Q: The target is a fascin domain-containing protein from Wallemia.

Target sequence: MASAKIVLPNYHKLVLYTDEDKQITSEEGVLLPSSFGSYTTFEILNTHDGKFKLRTNELEAGYVSCNERGLYLGSSFVDADQFEVHLNTTNDTFTLLSTSRNVKSTGRPVYVSLNPPIKI

Starting antibody Fv, numbered sequentially along each chain: VH: QVQLVQSGAEVKKPGASVKVSCKASGYTFADYPINWVRQAPGQGLEWMGEIISPDEDPYYDEKFQGRVTMTRDTSISTAYMELSRLRSDDTAVYYCARDNTQPGRSFAYWGQGTTVTVSS VL: DIQMTQSPSFLSASVGDRVTITCRASQSISKLLAWYQQKPEKAPKRLIYKASTLESGVPSRFSGSGSGTEFTLTISSLQPEDFATYYCQQYKDLPLTFGQGTKLEIK

Here is the predicted structure of the unmutated complex.
Amino acid sequence: MASAKIVLPNYHKLVLYTDEDKQITSEEGVLLPSSFGSYTTFEILNTHDGKFKLRTNELEAGYVSCNERGLYLGSSFVDADQFEVHLNTTNDTFTLLSTSRNVKSTGRPVYVSLNPPIKI
Amino acid sequence: QVQLVQSGAEVKKPGASVKVSCKASGYTFADYPINWVRQAPGQGLEWMGEIISPDEDPYYDEKFQGRVTMTRDTSISTAYMELSRLRSDDTAVYYCARDNTQPGRSFAYWGQGTTVTVSS
Amino acid sequence: DIQMTQSPSFLSASVGDRVTITCRASQSISKLLAWYQQKPEKAPKRLIYKASTLESGVPSRFSGSGSGTEFTLTISSLQPEDFATYYCQQYKDLPLTFGQGTKLEIK
């Protein structure tokens, strides 16, 4: 299984999905799989080292971080986690990876789709 | 109590540069973006850009791209905006601003403004 | 870029009047709109954010409404201190943009 780190365009927007193709949305500051019709777009904030932070300004606002239970929104840019995106060449998906923690929503891996999707 | 205190008025000739400072107090400076907004005499408000951290590239309005540089120094809680190759239509009051709530892109706090006059 | 258009550009009114200022966005901004009051030689003061949420300390005679592309600021009974210039601002997307302003003058 091959994986490659990619650099995403700064300030562009993306949508996060679970491995069951459910969009990630926010509820009371927690990022959860959406059952239907709800989604949150995230803005890419690149850092100098090829990593990035994520910000949203839609249903709820905040910076994306990761803890042992999953993804959540915090109010501090400094405290927000840094992420990388890796291409999974087996299924042409972009996997989100925290630099310090496993990234998941409800115990499930998270992958990235731009709106519109990135063409590889 | 949040305060943003800006440097004093400036008189410049066309072709020069100006650097306006914005010293913050009453909050954790690193936690909040600083935005810059200007207002020409008798005109409306014009957003110039946002700087989130010293490690992230600022976002500049296209109108100022190539002439504006925004920086910040966390050690002295100060943000800076530098505008180069000044023209007479750069005469304006320049404000720094920040938000206190999510989604973080409207402005609860403003500096007192710095008048920059560009005259031949 | 999202353009913000205010109307009217000038408004003349008397103390006690009800005043409505309208702001239109060139595309949907949901409820991500703020209203500012600015008096001469002063920095703007935020009155309302999220289209309708009143800033702490702002008198209840100020109210905001709207979603999507059409928004209003209403002052239910004008007071002498309300004569100022008012701006709307969208904050859904970068670049952030302001309306051109509405100058509210005493009749």
């Amino acid at each position: 299984m091959a994986s490659a780190k990619i650099v995403l365009p700064n300030y562009h927007k993306l949508v996060l999905y679970t491995d069951e193709d459910k969009q990630i949305t926010s509820e009371e500051g927690v990022l959860l799989p959406s059952s239907f019709g709800s989604y949150t777009t995230f803005e890419i904030l690149n850092t100098h080292d090829g990593k990035f932070k994520l910000r949203t300004n839609e249903l709820e606002a905040g910076y994306v971080s990761c803890n042992e239970r999953g993804l959540y929104l915090g109010s501090s840019f400094v405290d927000a986690d840094q992420f990388e995106v890796h291409l999974n060449t087996t299924n042409d998906t972009f996997t989100l990876l925290s630099t310090s923690r496993n990234v998941k929503s409800t115990g499930r891996p998270v992958y990235v789709s731009l709106n519109p999707p990135i063409k590889i | 109590q949040v305060q943003l205190v800006q440097s004093g008025a400036e008189v410049k000739k066309p072709g020069a540069s100006v650097k306006v400072s914005c010293k913050a107090s009453g909050y954790t400076f690193a936690d909040y973006p600083i935005n810059w907004v200007r207002q020409a005499p008798g005109q409306g408000l014009e957003w110039m850009g946002e700087i989130i951290s010293p490690d992230e590239d600022p976002y500049y309005d296209e109108k100022f791209q190539g002439r504006v540089t925004m920086t910040r120094d966390t050690s002295i809680s100060t943000a800076y905006m530098e505008l180069s190759r000044l023209r007479s239509d750069d005469t304006a009051v320049y404000y720094c601003a920040r938000d206190n709530t999510q989604p973080g892109r409207s402005f609860a706090y403003w500096g007192q403004g710095t008048t920059v006059t560009v005259s031949s | 870029d999202i353009q913000m258009t205010q109307s009217p550009s000038f408004l003349s009114a008397s103390v006690g009047d009800r005043v409505t200022i309208t702001c239109r966005a060139s595309q949907s901004i949901s409820k991500l709109l703020a209203w500012y009051q600015q008096k001469p030689e002063k920095a703007p003061k935020r009155l309302i954010y999220k289209a309708s949420t009143l800033e702490s300390g702002v008198p209840s005679r100020f109210s905001g409404s709207g979603s999507g592309t059409e928004f209003t600021l209403t002052i239910s009974s004008l007071q002498p201190e309300d004569f100022a210039t008012y701006y709307c601002q969208q904050y859904k997307d970068l670049p952030l943009t302001f309306g051109q302003g509405t100058k509210l003058e005493i009749k």

A: All structures and binding effects here are computed predictions rather than measurements.

Q: The first round is VH P103H. How does this variant bind compared with the start?

A: It is predicted to bind far more tightly, and becomes the baseline for further substitutions. In CDR-H3, VH Pro103 rests against target Asn57 and Ala61. The histidine lies against target Ala61, Gly62, Tyr63 and Ser75, with a backbone hydrogen bond to target Arg55. VH Gln102 gains a backbone bond to target Tyr63, though VH Asp31 loses its bond to target Ser76. The larger, polar ring probably fills this patch better.

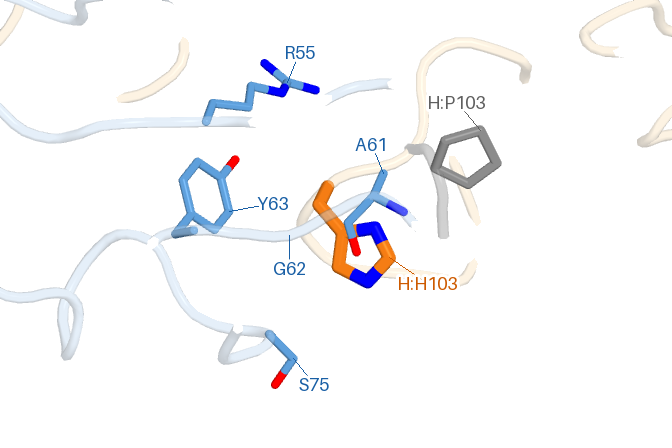
VH P103H with target Arg55, Ala61, Gly62, Tyr63 and Ser75 in blue, the old side chain in gray overlaid on the new pose, and the new one in orange. In every panel, a dashed line is a polar contact in that particular model; the text counts only contacts that most of the models share.

Q: Is VH D55Y tolerated without loss of affinity?

A: No, predicted affinity falls. Either residue at this CDR-H2 position bonds to target His48 backbone to backbone, but with tyrosine, neighboring VH Glu56 loses its packing against target Leu45 and Phe77. The bulky ring may unsettle the loop. The baseline stays.

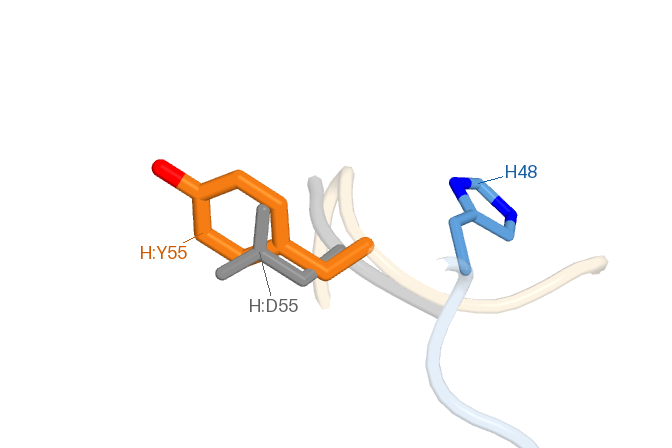
VH D55Y beside target His48.

Q: True or false: VH S53W would boost affinity.

A: False; computed affinity goes down, so serine stays. Both residues contact target Phe77 from CDR-H2. With tryptophan, VH Gln102 gains a hydrogen bond to that residue's backbone, but VH Asp55 loses its bond to target His48, and VH Glu56 its bonds to target Asn10 and Tyr11. Making room for the indole seems to displace the loop.

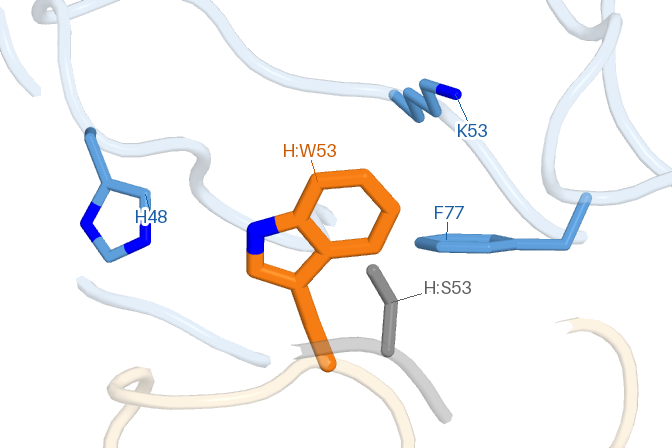
VH S53W with target His48, Lys53 and Phe77.

Q: Would VH E56W, VH G104E and VL D93E together disrupt binding?

A: Yes, severely in the prediction, and none is kept. In the baseline, VH Glu56 hydrogen-bonds to target Asn10 and Tyr11 and lies against target Tyr11, Leu45 and Phe77. VH Gly104 grazes target Arg55, and VL Asp93 in CDR-L3 forms a salt bridge with target Lys13. The variant cannot be placed reliably on the target, so its contacts are unknown and no single substitution can be blamed.

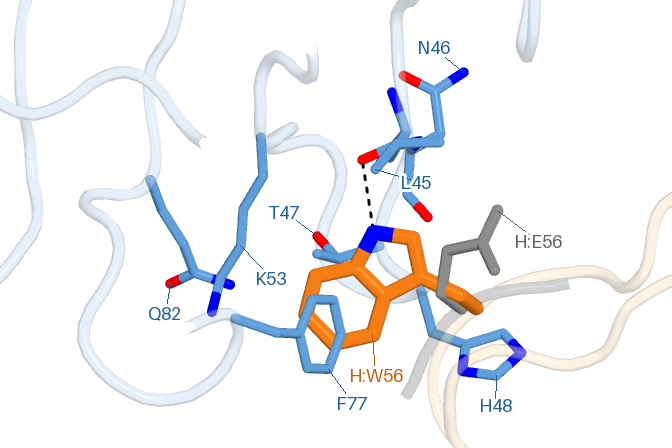
VH E56W with nearby target residues, including Leu45, His48 and Phe77.

Q: Does VH Q102P leave binding intact?

A: Yes, and modelled binding improves, so it joins the baseline. VH Gln102 touches target Ser75 and makes a backbone hydrogen bond to target Tyr63. Proline gives up that bond and sits against target Ser75 and Ser76. VH His103 trades its bond to target Arg55 for one to the backbone of target Ser75, and VH Asp57 gains a backbone bond to target Tyr11. Some neighboring packing is lost, but proline may hold CDR-H3 in a suitable shape.

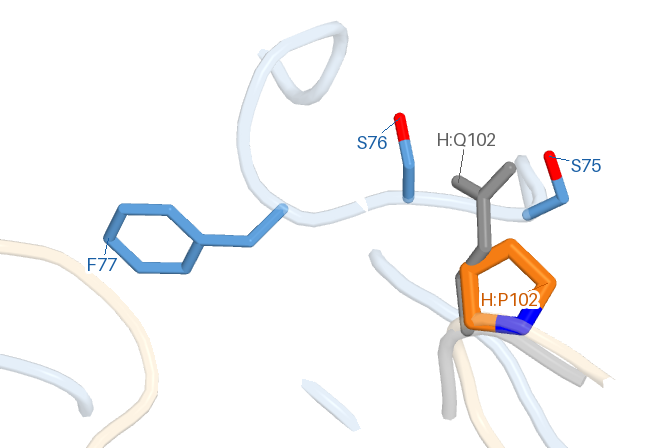
VH Q102P with target Ser75, Ser76 and Phe77.

Q: Where does VH I52V land relative to the baseline?

A: Far below it in predicted affinity, so it is dropped. VH Ile52 in CDR-H2 spans target Leu45 and Phe77, whereas valine, a carbon smaller, reaches only the latter. Hydrogen bonds rearrange elsewhere, and VL Leu32 loses contact with target Asn57. This hydrophobic patch appears to need close filling.

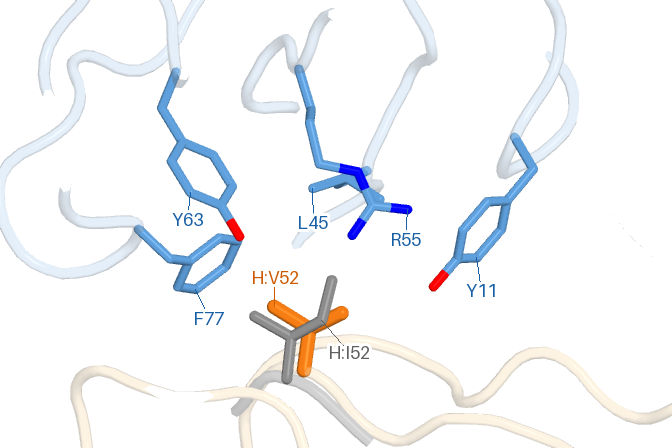
VH I52V with target Tyr11, Leu45, Arg55, Tyr63 and Phe77.

Q: How does a variant with VH I52L, VH S53I and VL K92H compare?

A: It is expected to bind far more weakly, and the baseline stands. VH Leu52 only brushes target Tyr11 and Leu45, losing isoleucine's fit against target Leu45 and Phe77. VH Ile53 still touches target Phe77, and VL His92 keeps lysine's backbone bond to target Asn57. Nearby CDR-H2 bonds to target Tyr11 and His48 go, while others form elsewhere. Leucine's different branching is a plausible cause, though this round does not isolate it.

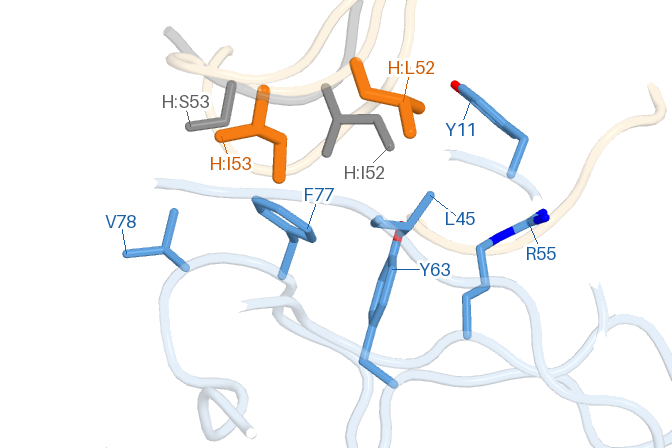
VH I52L and S53I with target residues including Tyr11, Leu45, Phe77 and Val78.

Q: Are VH E50T, P54E and Y59Q tolerated together?

A: No, much of the predicted affinity is lost, and these CDR-H2 substitutions are discarded. VH Glu50 forms a salt bridge with target Arg55, while the short, neutral threonine finds no lasting contact. VH Glu54 retains proline's backbone bond to target His48. VH Gln59 stays against target Tyr11 and adds a hydrogen bond to target Glu43. The missing salt bridge may matter most, but VH Glu56 also loses contact with target Tyr11 and Leu45.

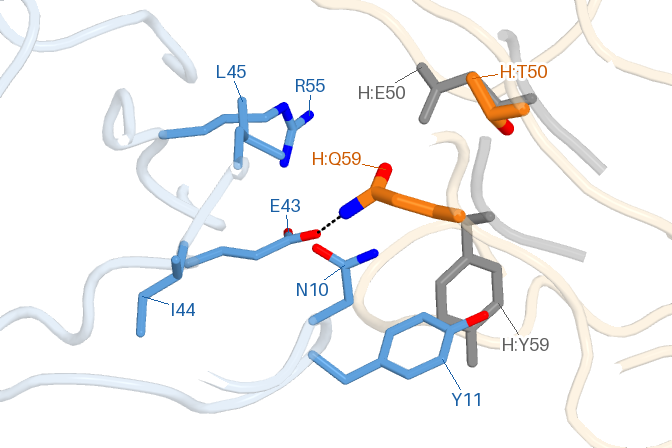
VH Y59Q and E50T with target residues including Tyr11, Glu43 and Arg55.

Q: True or false: combining VH D31E, D57A and R105L would raise affinity.

A: False; computed affinity drops sharply, leaving the baseline unchanged. Beforehand, VH Asp31 in CDR-H1 skims target Ser76 and Val78, VH Asp57 bonds to target Tyr11 and His48, and VH Arg105 forms a salt bridge with target Glu43. Leucine cannot supply that charge, which could contribute, but the variant has no trustworthy bound structure to confirm it.

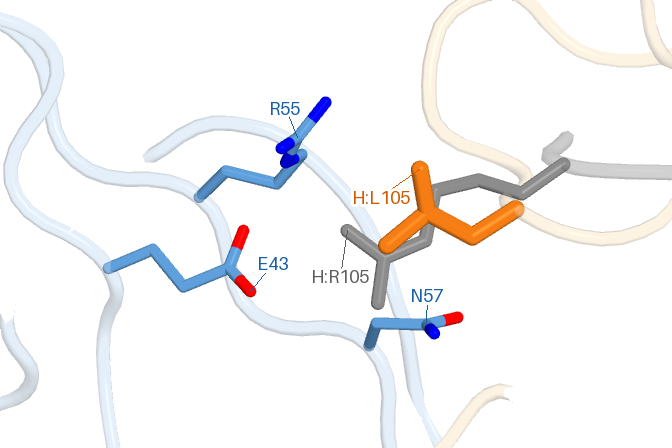
VH R105L with target Glu43, Arg55 and Asn57.

Q: Would VH P58Y disrupt binding?

A: Yes, predicted binding is badly disrupted, so proline remains. VH Pro58 has only glancing contact with target Tyr11, and the variant's placement is uncertain, so contacts do not explain the loss. Proline may support the shape of CDR-H2, or tyrosine may not fit.

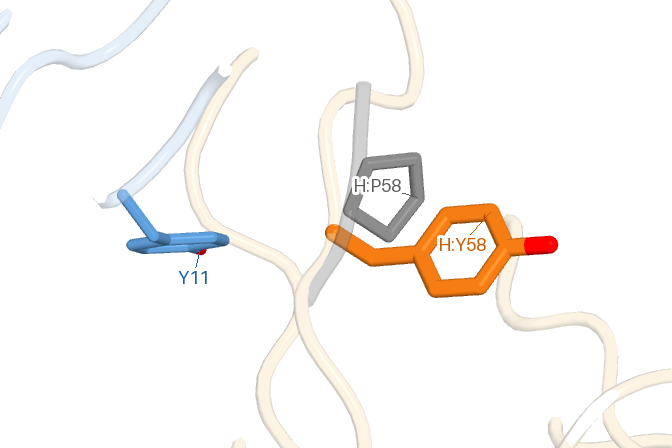
VH P58Y beside target Tyr11.

Q: Does VH R105Y leave binding intact?

A: No, it greatly impairs modelled binding and is not kept. From CDR-H3, VH Arg105 pairs with target Glu43 and touches target Asn57, despite the nearby positive charge of target Arg55. Tyrosine hydrogen-bonds to target Glu43 and Arg55 and lies against target Arg55 and Asn57, yet these neutral contacts apparently cannot replace the salt bridge. VH Pro102 also loses target Ser76, and VH His103 its bond to target Ser75.

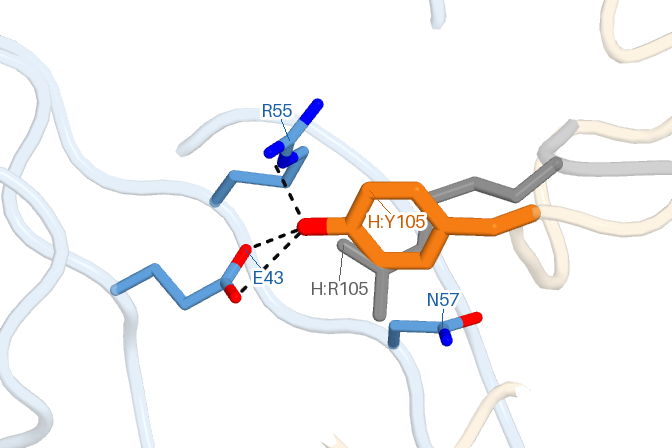
VH R105Y with target Glu43, Arg55 and Asn57.

Q: Where does VH P54L land?

A: Below the baseline in the prediction, so it is set aside. Leucine keeps proline's backbone bond to target His48. Farther away, VH His103 bonds to target Arg55 instead of Ser75. These shifts offer no clear reason for the decline.

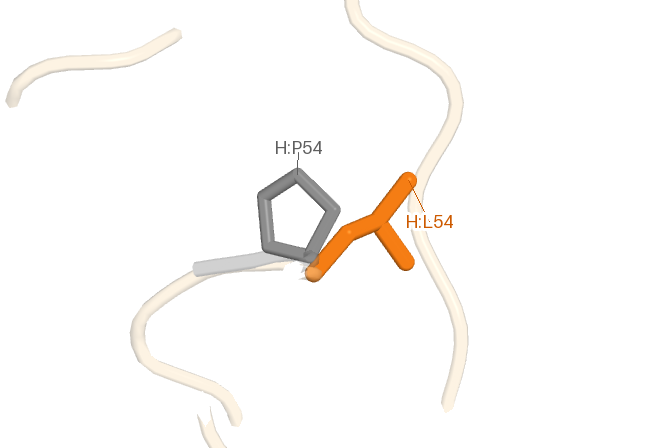
VH P54L, with no target residue close enough to draw.

Q: And how does VH P54Y bind compared with the baseline?

A: About equally well, by prediction, and proline stays. Tyrosine loses the backbone bond to target His48 and scarcely meets that residue, while CDR-H3 gains backbone bonds to target Tyr63 and Arg55. Since leucine keeps the bond to target His48 and fares worse, that bond probably does not decide the outcome.

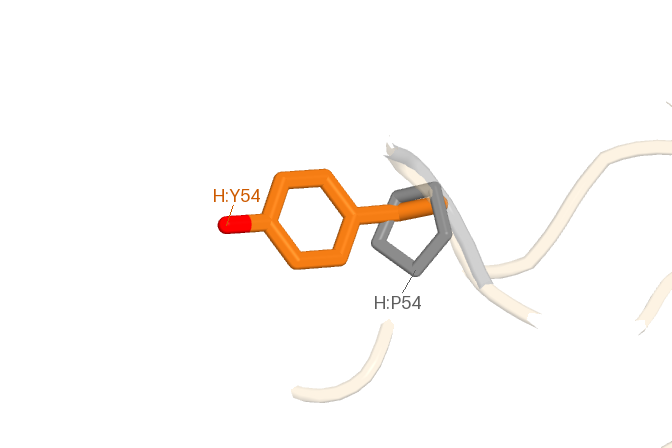
VH P54Y, with no target residue close enough to draw.

Q: Are VH E56V, VH D57E and VL K92R tolerated without loss of affinity?

A: Yes, and predicted affinity even improves, so all three enter the baseline. VH Val56 loses glutamate's hydrogen bond to target Tyr11 but still nestles against target Tyr11, Leu45 and Phe77, a surface that should suit a nonpolar residue. VH Glu57 keeps the backbone bond to target Tyr11, while both this position and VH Asp55 lose bonds to target His48. VL Arg92 exchanges a backbone bond to target Asn57 for a salt bridge with target Glu58, although it approaches positively charged target Lys13. Their individual contributions cannot be separated.

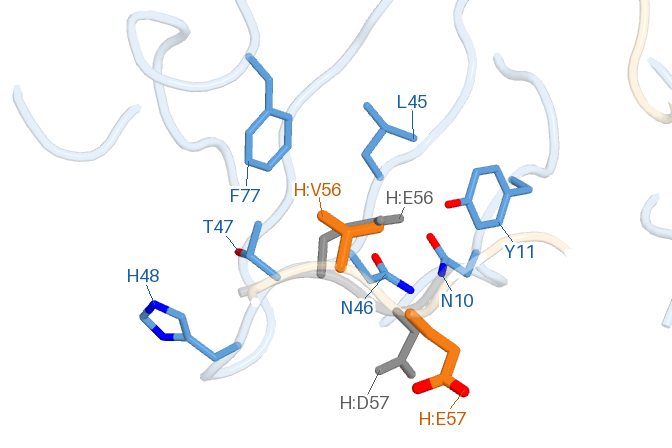
VH E56V and D57E with target residues including Tyr11, Leu45, His48 and Phe77.

Q: Which design is best overall?

A: The one carrying VH E56V, D57E, Q102P and P103H with VL K92R. It is predicted to bind far better than the start, with a confidently modelled interface.

Its sequence: VH: QVQLVQSGAEVKKPGASVKVSCKASGYTFADYPINWVRQAPGQGLEWMGEIISPDVEPYYDEKFQGRVTMTRDTSISTAYMELSRLRSDDTAVYYCARDNTPHGRSFAYWGQGTTVTVSS VL: DIQMTQSPSFLSASVGDRVTITCRASQSISKLLAWYQQKPEKAPKRLIYKASTLESGVPSRFSGSGSGTEFTLTISSLQPEDFATYYCQQYRDLPLTFGQGTKLEIK

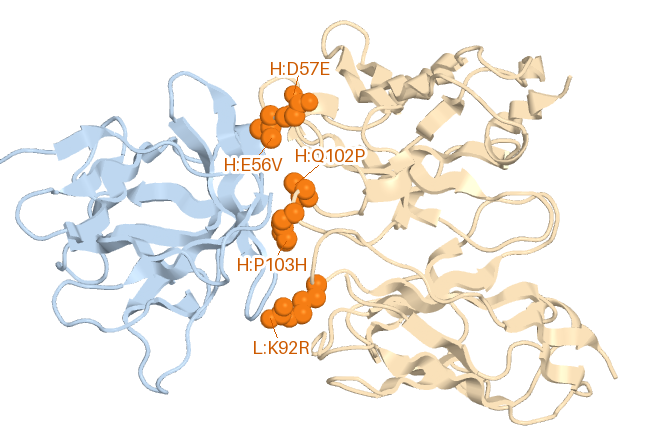
The whole final complex, with the target pale blue, the binder pale orange and side chains that differ from the start as orange spheres.

Q: What does this target want from a binder?

A: The predictions favor a closely fitted hydrophobic contact, with VH Ile52 on target Leu45 and Phe77, small VH Ser53 and nonpolar VH Val56 alongside, and VH Tyr59 and VL Leu94 against target Tyr11. In CDR-H3, they favor rigid VH Pro102 at target Ser75 and Ser76, and the polar ring of VH His103 across target Ala61 to Tyr63.

The best model also pairs opposite charges: VH Glu50 with target Arg55, VH Arg105 with target Glu43, VL Arg92 with target Glu58, and VL Asp93 with target Lys13. Only VH Arg105 among these is varied alone.

The predictions argue against shortening or reshaping VH Ile52, removing the charge of VH Arg105, putting leucine at VH position 54, or placing bulky aromatics at VH positions 53, 55 and 58.